# Fitting a nanobody to a muconolactone isomerase domain

A loop aspartate, with another aspartate close by, marks this site on the target, a bacterial muconolactone isomerase domain-containing protein. The binder is a nanobody. Every structure and outcome here comes from computer prediction, not experiment.

The target, possibly one domain of a longer protein: MIFLVVSSPALHRPSEVIEQRKKFWPWAQKQKDSGLAKEFYARTGRGGVGIFDVDSNETLHRLLNEWSEIMPATFEIFPLLDTAQITAFLGSND

The starting nanobody: DVQLQESGGGLVQAGGSLRLSCAASGSTSSIYERGWWRQAPGKEREFVARISKRGTTYLADSVKGRFTISIDSAENTLALQMNRLKPEDTAVYYCFADKYREYWGQGTQVTVSS

Predicted structure:
Amino acid sequence: MIFLVVSSPALHRPSEVIEQRKKFWPWAQKQKDSGLAKEFYARTGRGGVGIFDVDSNETLHRLLNEWSEIMPATFEIFPLLDTAQITAFLGSND
Amino acid sequence: DVQLQESGGGLVQAGGSLRLSCAASGSTSSIYERGWWRQAPGKEREFVARISKRGTTYLADSVKGRFTISIDSAENTLALQMNRLKPEDTAVYYCFADKYREYWGQGTQVTVSS
Repeated sequence: MIFLVVSSPALHRPSEVIEQRKKFWPWAQKQKDSGLAKEFYARTGRGGVGIFDVDSNETLHRLLNEWSEIMPATFEIFPLLDTAQITAFLGSND
Repeated sequence: DVQLQESGGGLVQAGGSLRLSCAASGSTSSIYERGWWRQAPGKEREFVARISKRGTTYLADSVKGRFTISIDSAENTLALQMNRLKPEDTAVYYCFADKYREYWGQGTQVTVSS
């Protein structure tokens, strides 16, 4: 299951959270290496974006809790279909 | 509250096979992901494979087609079948399980001689 996750971190001066920001990217790379995430981006200004590929809400919940332990945030979560999935859905019009 | 024990490591010639096992004990019903990472001397720990509670598998590109990950739910045992082993597969293999946090085994040595 594919999810777009948009993070909105707690309000801090950027200089106050530099170490937390540095800790995030190794954590993000670990999730990409294991295939639990497809990609991460920094949002221009503040925050992050992750494309997750997980098989349960519980796995996503743990990952977002880990994210928030590194950098406290709220999240917007959008379930997605990839091209193969939406193409199959459209082709099943029987 | 989860304990992991690896077994099945050893010395094997290139082209050979090994089967690693990881027995899980304790409170295991809430484990949503299990898998294997490996660490060669002087290198960072590298992802090998994972399997979800629903049976979805993901393997690193370097091991696809050679390694298979599975769970024996009756024995609560994670397995890694490693075929067509290469010297580059030489590493300590660590079992992991995801619950509220990551749990790790102590590691088992796999040595592949040329």

Numbering runs sequentially along each chain, with no antibody scheme. Replacements are always in the binder, and each mutant is compared with the parent, the best design so far.

## 1. T56E

Binder Thr56, in CDR2, hydrogen-bonds to that loop aspartate, target Asp55, and rests against it. Is T56E predicted to gain or lose affinity?

It loses predicted affinity, so the starting design remains the parent. Glu56 still touches Asp55, but the hydrogen bond is gone and the neighboring negative charges probably repel.

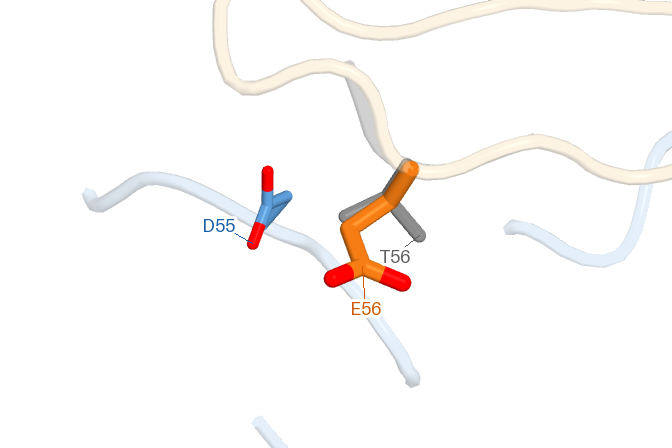
T56E beside target Asp55, with the old side chain gray, the new one orange and target residues blue. Only one of the repeated predictions is pictured each time, with dashes for its possible hydrogen bonds; some don't hold up in repeat predictions, and the text doesn't count them.

## 2. R54Y+Y58N

In CDR2, Arg54 hydrogen-bonds to the backbone of target Asp55, while Tyr58 lies against target Ser34 and Gly35. Would R54Y+Y58N disrupt modelled binding?

Yes, severely, and no reliable pose emerges. Asparagine offers far less surface than a ring, which may matter, but either replacement could be responsible.

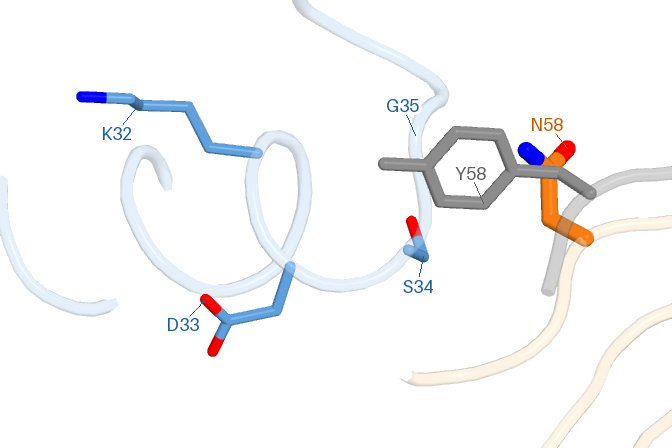
Y58N with target Lys32, Asp33, Ser34 and Gly35.

## 3. E33R

Glu33, in the binder's CDR1, only grazes target Leu36 and Thr59. With E33R, is the binder expected to hold on any differently?

Yes, its predicted hold is far weaker, and its placement becomes uncertain. Such light contacts do not explain the loss. A longer, positive side chain may fit poorly near target Arg62.

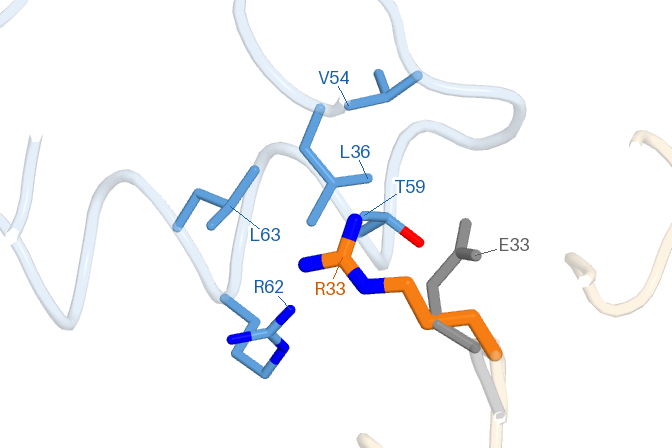
E33R overlaid on the parent's pose, with target Leu36, Thr59 and Arg62.

## 4. E33V+R54H

Binder Glu33 sits by target Leu36 and Thr59, and binder Arg54 bonds to target Asp55's backbone. Is E33V+R54H a stronger or weaker binder in the model?

Much weaker, with no dependable pose. Valine removes a charge and histidine shortens the side chain's reach, but their effects cannot be separated.

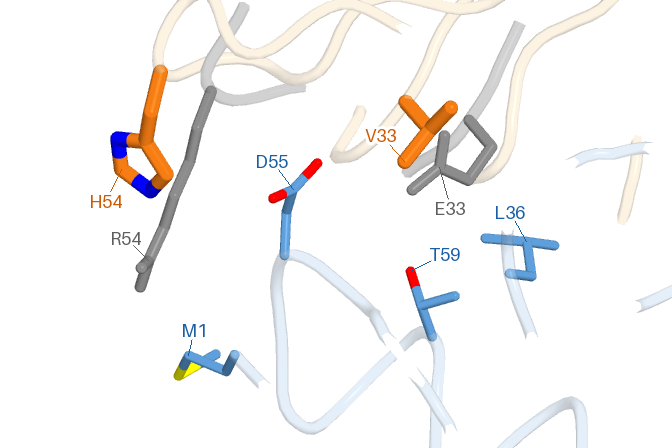
E33V+R54H with target Met1, Leu36, Asp55 and Thr59.

## 5. T56S+E102D

Binder Thr56 hydrogen-bonds to target Asp55, and Glu102, in CDR3, forms a salt bridge with target Lys30. Does T56S+E102D raise or lower predicted affinity?

It lowers it. Both bonds survive, but Ser56 no longer packs against Asp55, and Asp102 lies near the like charge of target Glu66. Even conservative replacements may cost something by shifting the fit.

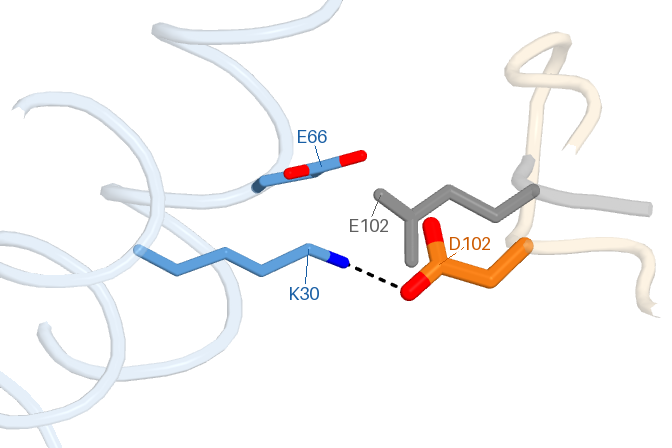
E102D with target Lys30 and Glu66.

## 6. D98T+E102Q

In CDR3, Asp98 forms a salt bridge with target Arg62, as Glu102 does with target Lys30. Would D98T+E102Q upset binding in the prediction?

Yes, badly, leaving the pose unresolved. Neither new side chain can form a salt bridge, but this pair cannot show whether either bridge is needed individually.

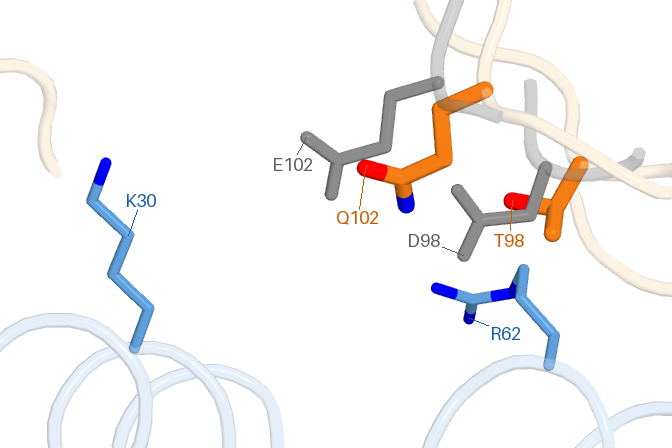
D98T+E102Q with target Lys30 and Arg62.

## 7. Y32L+Y58F

Tyr32, in CDR1, leans on target Glu58, and binder Tyr58 covers target Ser34 and Gly35. Does Y32L+Y58F change the computed hold?

Not really, and the parent stays. Leu32 touches target Glu58 and Arg62, while Phe58 keeps tyrosine's contacts, suggesting that the hydroxyl is dispensable there. Elsewhere, binder Ser52 loses its packing on target Asp55, and binder Glu33 and Asp98 approach the like charges of target Asp55 and Glu66, respectively.

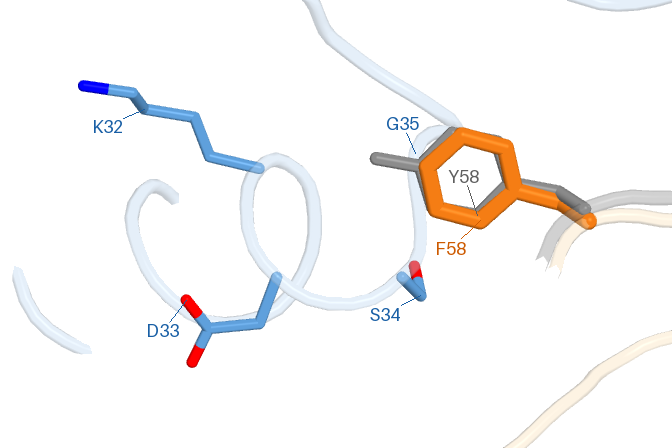
Y58F with target Lys32, Asp33, Ser34 and Gly35.

## 8. Y58L+D98T

Binder Tyr58 rests on target Ser34 and Gly35, and binder Asp98 pairs with target Arg62. Should we expect Y58L+D98T to bind more strongly or more weakly?

Far more weakly, and the model cannot settle on a pose. Glycine leaves its backbone exposed, which may suit a flat ring better than branched leucine. However, D98T has also appeared in another large loss.

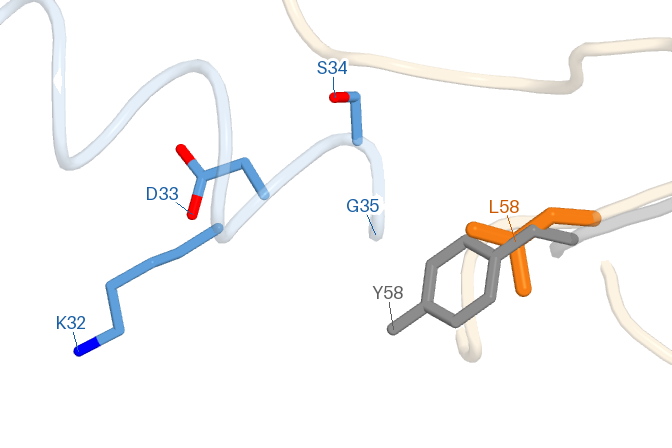
Y58L with target Lys32, Asp33, Ser34 and Gly35.

## 9. Y32F+R54P

Binder Tyr32 contacts target Glu58, and binder Arg54 reaches target Asp55's backbone. Does Y32F+R54P gain or lose computed affinity?

It loses some, and its pose is doubtful. Proline cannot donate a hydrogen bond and may distort CDR2, though the missing tyrosine hydroxyl could contribute.

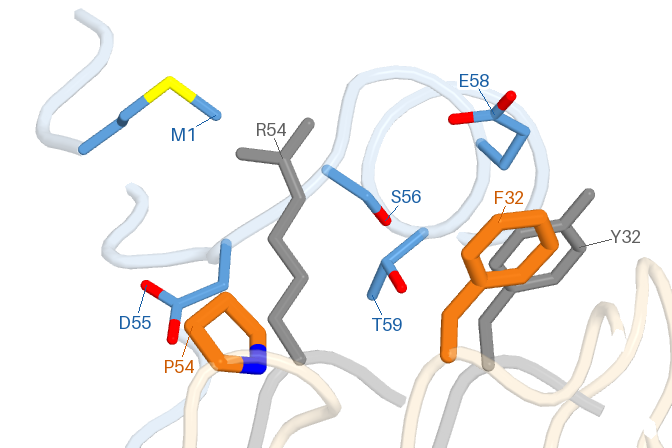
Y32F+R54P with target Asp55, Ser56, Glu58 and Thr59.

## 10. E33R+Y58R

Binder Glu33 brushes target Leu36 and Thr59, while binder Tyr58 lies over target Ser34 and Gly35. Would E33R+Y58R disturb predicted binding?

Yes, greatly, with no trustworthy pose. E33R causes a large loss alone, so we learn little about arginine at position 58.

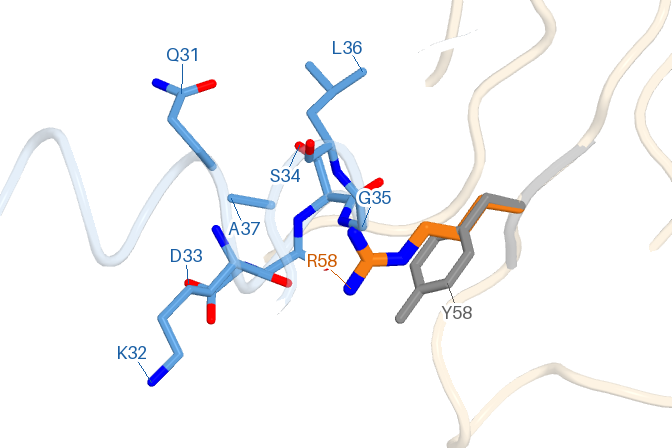
Y58R overlaid on the parent's pose, with target Asp33, Ser34, Gly35 and Leu36.

## 11. S52F+T56G

Ser52 and Thr56, both in CDR2, hydrogen-bond to target Asp55. If we swap in S52F+T56G, does the modelled grip change?

Yes, it weakens. Phe52 packs against target Leu36, Val54 and Asp55, and binder Glu33 gains a salt bridge with target Arg62. But Gly56 scarcely reaches Asp55, neither new residue hydrogen-bonds to it, and binder Arg50 loses its bond to target Gly35's backbone. The added contacts apparently cannot repay these losses.

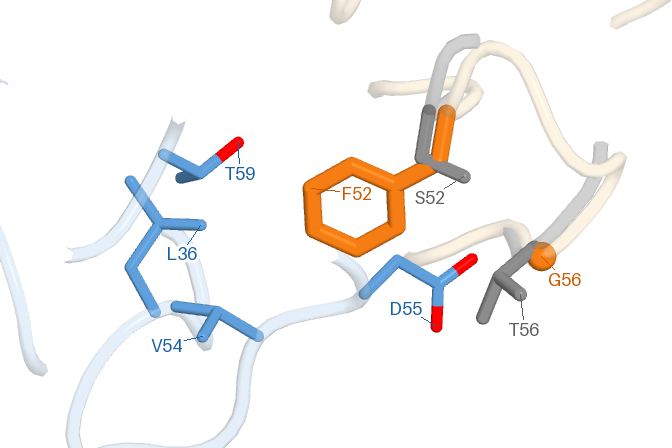
S52F+T56G with target Leu36, Val54, Asp55 and Thr59.

## 12. R50K+R101K

Arg50, in CDR2, hydrogen-bonds to the backbone of target Ser34 and Gly35 and presses against Ser34 and Leu36. Arg101, in CDR3, just grazes target Arg62. Is R50K+R101K predicted to be stronger or weaker than the parent?

Much weaker, with no credible pose. Arg50 has more to lose, making it the likelier cause. Lysine keeps the charge but lacks the broad guanidinium group that can span neighboring backbone oxygens.

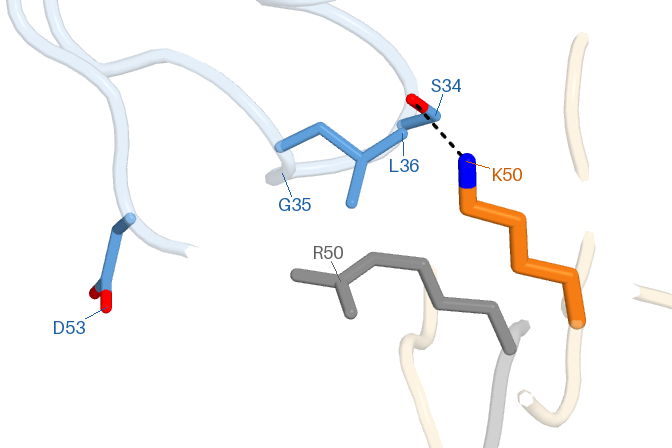
R50K with target Ser34, Gly35, Leu36 and Asp53.

## 13. T56R

We return to binder Thr56 and its hydrogen bond with target Asp55. Does T56R gain or lose affinity in the model?

It gains predicted affinity and becomes the parent. Arg56 gives up the hydrogen bond but stays against Asp55 and forms a salt bridge with target Asp53. Length and positive charge seem to suit this acidic patch, consistent with glutamate's loss at the same position.

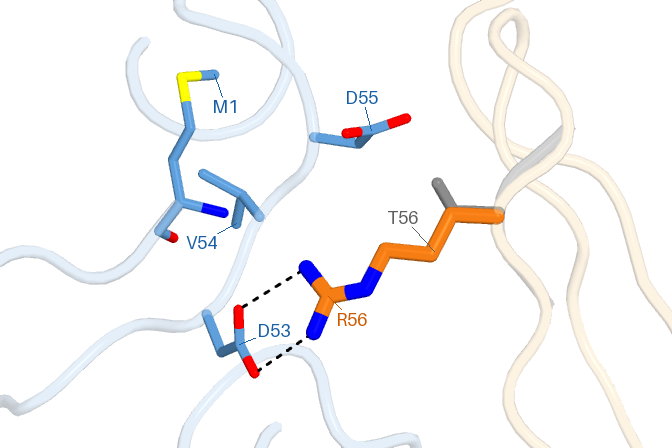
T56R with target Met1, Asp53, Val54 and Asp55.

## 14. R50N+Y58N

Binder Arg50 bonds to the backbone of target Ser34 and Gly35, and binder Tyr58 packs on the same residues. Would R50N+Y58N disrupt computed binding?

Yes, heavily. Asn50 keeps only the bond to Ser34, and Asn58 hardly touches the target. Binder Arg56 gains packing and a backbone hydrogen bond at target Asp53, but this seemingly cannot offset the loss of contact around Gly35.

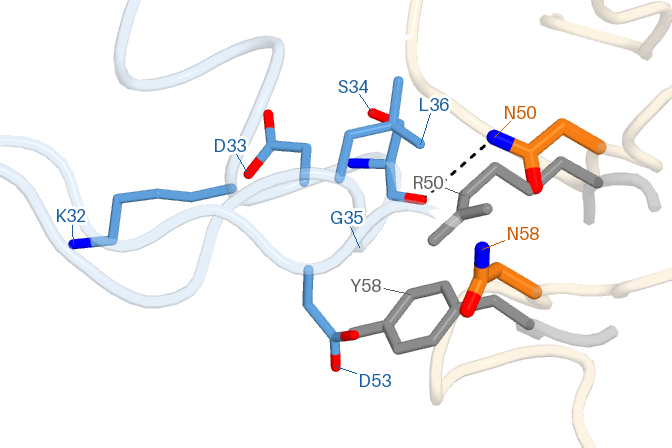
R50N+Y58N with target Ser34, Gly35, Leu36 and Asp53.

## 15. Y100E+R101K

Tyr100 and Arg101, in CDR3, make only glancing contact with target Arg62. Is Y100E+R101K expected to hold on any differently?

Yes, it is predicted to hold better, and it becomes the parent. Both new residues still only graze Arg62, so contacts do not explain the gain. A more negative loop may suit that positive neighbor. Finding R101K in an improved mutant also strengthens the earlier suspicion of R50K.

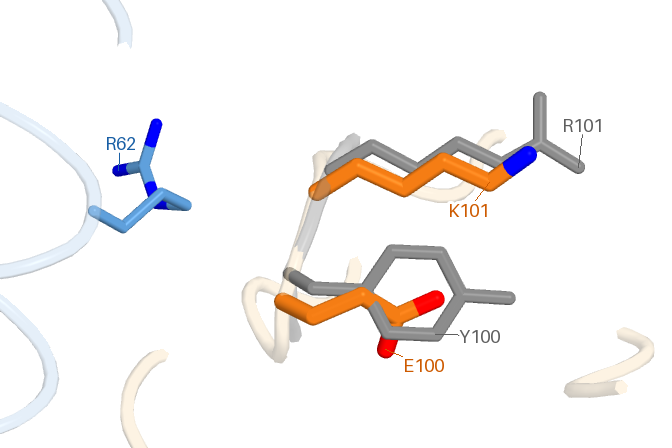
Y100E+R101K with target Arg62.

## 16. F96W+D98G

In CDR3, Phe96 has no consistent target contact, while Asp98 forms its salt bridge with target Arg62. Is F96W+D98G a stronger or weaker binder in the prediction?

Stronger, and both replacements join the parent. Trp96 and Gly98 only brush Arg62, so that bridge is dispensable here. Binder Tyr32 gains a hydrogen bond to target Glu58, and binder Glu33 settles against target Thr59. Perhaps a reshaped CDR3 lets CDR1 sit closer, though neither replacement can be credited alone.

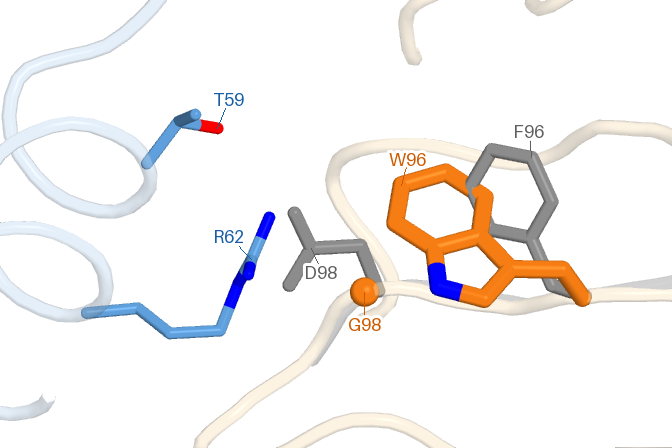
F96W+D98G with target Thr59 and Arg62.

## 17. Y32H+R50K

Binder Tyr32 now packs on target Ser56 and Glu58 and hydrogen-bonds to the latter. Binder Arg50 still holds the backbone of target Ser34 and Gly35. Does Y32H+R50K gain or lose predicted affinity?

It loses a great deal, and no firm pose is found. R50K again accompanies a large drop, although the shorter histidine may also miss Glu58.

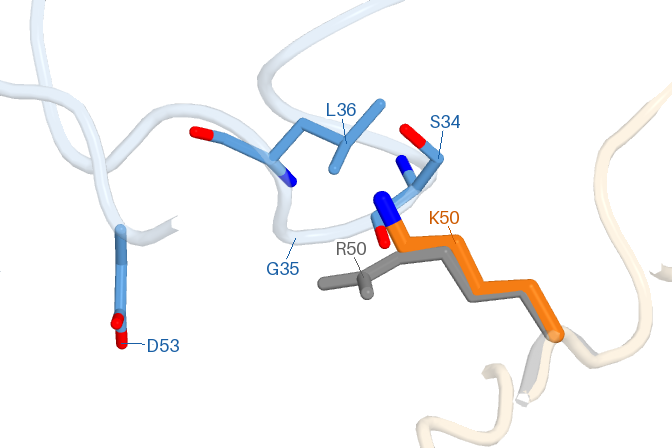
R50K overlaid on the parent's pose, with target Ser34, Gly35, Leu36 and Asp53.

## 18. R54T+Y58W

In this parent, binder Arg54 only skims target Asp55, while binder Tyr58 still covers target Ser34 and Gly35. Would R54T+Y58W disrupt modelled binding?

No, it looks undisturbed, and the parent stays. Thr54 hydrogen-bonds to Asp55. Trp58 keeps the ring's packing and adds a hydrogen bond to target Asp33's backbone. Position 58 appears to accept various aromatics, and extra bonds need not bring a gain.

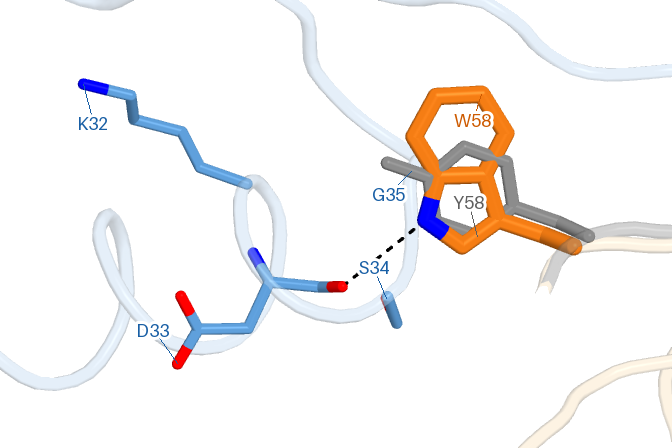
Y58W with target Lys32, Asp33, Ser34 and Gly35.

## 19. E33R

Binder Glu33 now packs against target Leu36 and Thr59. Does E33R change this parent's predicted hold?

Yes, it weakens sharply, and the pose is again uncertain. Crowding or repulsion near target Arg62 remains a plausible cause.

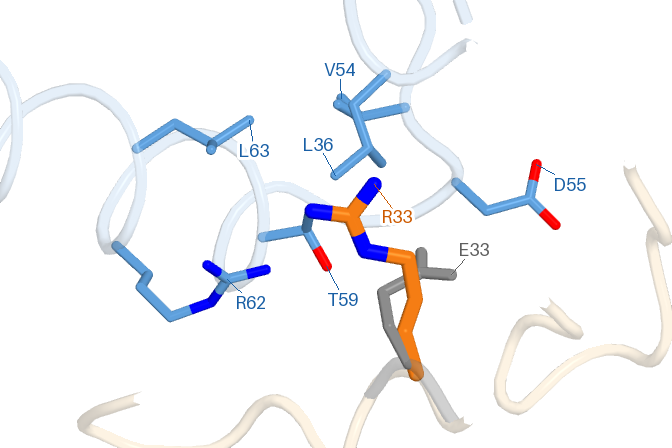
E33R overlaid on the parent's pose, with target Leu36, Asp55, Thr59 and Arg62.

## What this target wants

The best design is mutant 16, carrying T56R+F96W+D98G+Y100E+R101K. It is predicted to bind far better than the starting nanobody, and its interface is modelled with confidence.

Its sequence: DVQLQESGGGLVQAGGSLRLSCAASGSTSSIYERGWWRQAPGKEREFVARISKRGRTYLADSVKGRFTISIDSAENTLALQMNRLKPEDTAVYYCWAGKEKEYWGQGTQVTVSS

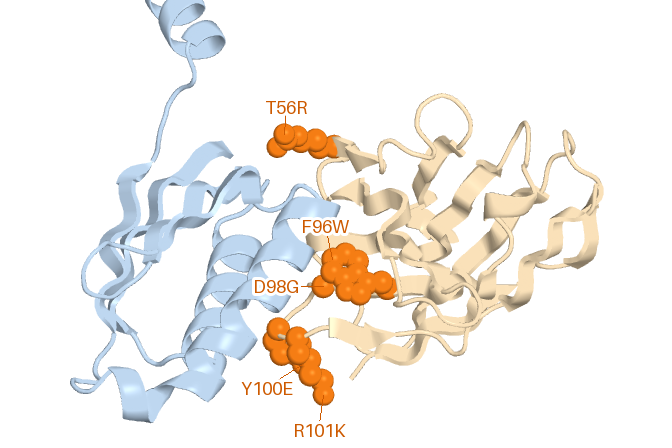
The final complex, with the target pale blue, the binder pale orange and side chains that differ from the start as orange spheres.

At the target's acidic patch, the predictions favor a long positive side chain and a small hydrogen-bond donor. Binder Arg56 finishes with salt bridges to both Asp53 and Asp55, while binder Ser52 bonds to Asp55.

Along target Ser34, Gly35 and Leu36, they favor arginine at binder position 50 for backbone hydrogen bonds and an aromatic ring at 58, although these positions are only tested in paired replacements. The untested framework residues Trp37 and Phe47 add packing, the first on target Lys30 and the second on Asp33 and Ser34.

Toward the helices, they favor keeping binder Glu33 against target Thr59, Tyr32 bonded to target Glu58, and Glu102 paired with target Lys30, despite nearby Glu66. Target Arg62 does not appear to need a salt bridge, and in the final design it hydrogen-bonds to the backbone of binder Lys99.

The predictions argue against glutamate at binder position 56 and arginine at 33 and, less directly, against replacing Arg50, losing the ring at 58 or trading away the hydrogen bonds to target Asp55 for hydrophobic bulk.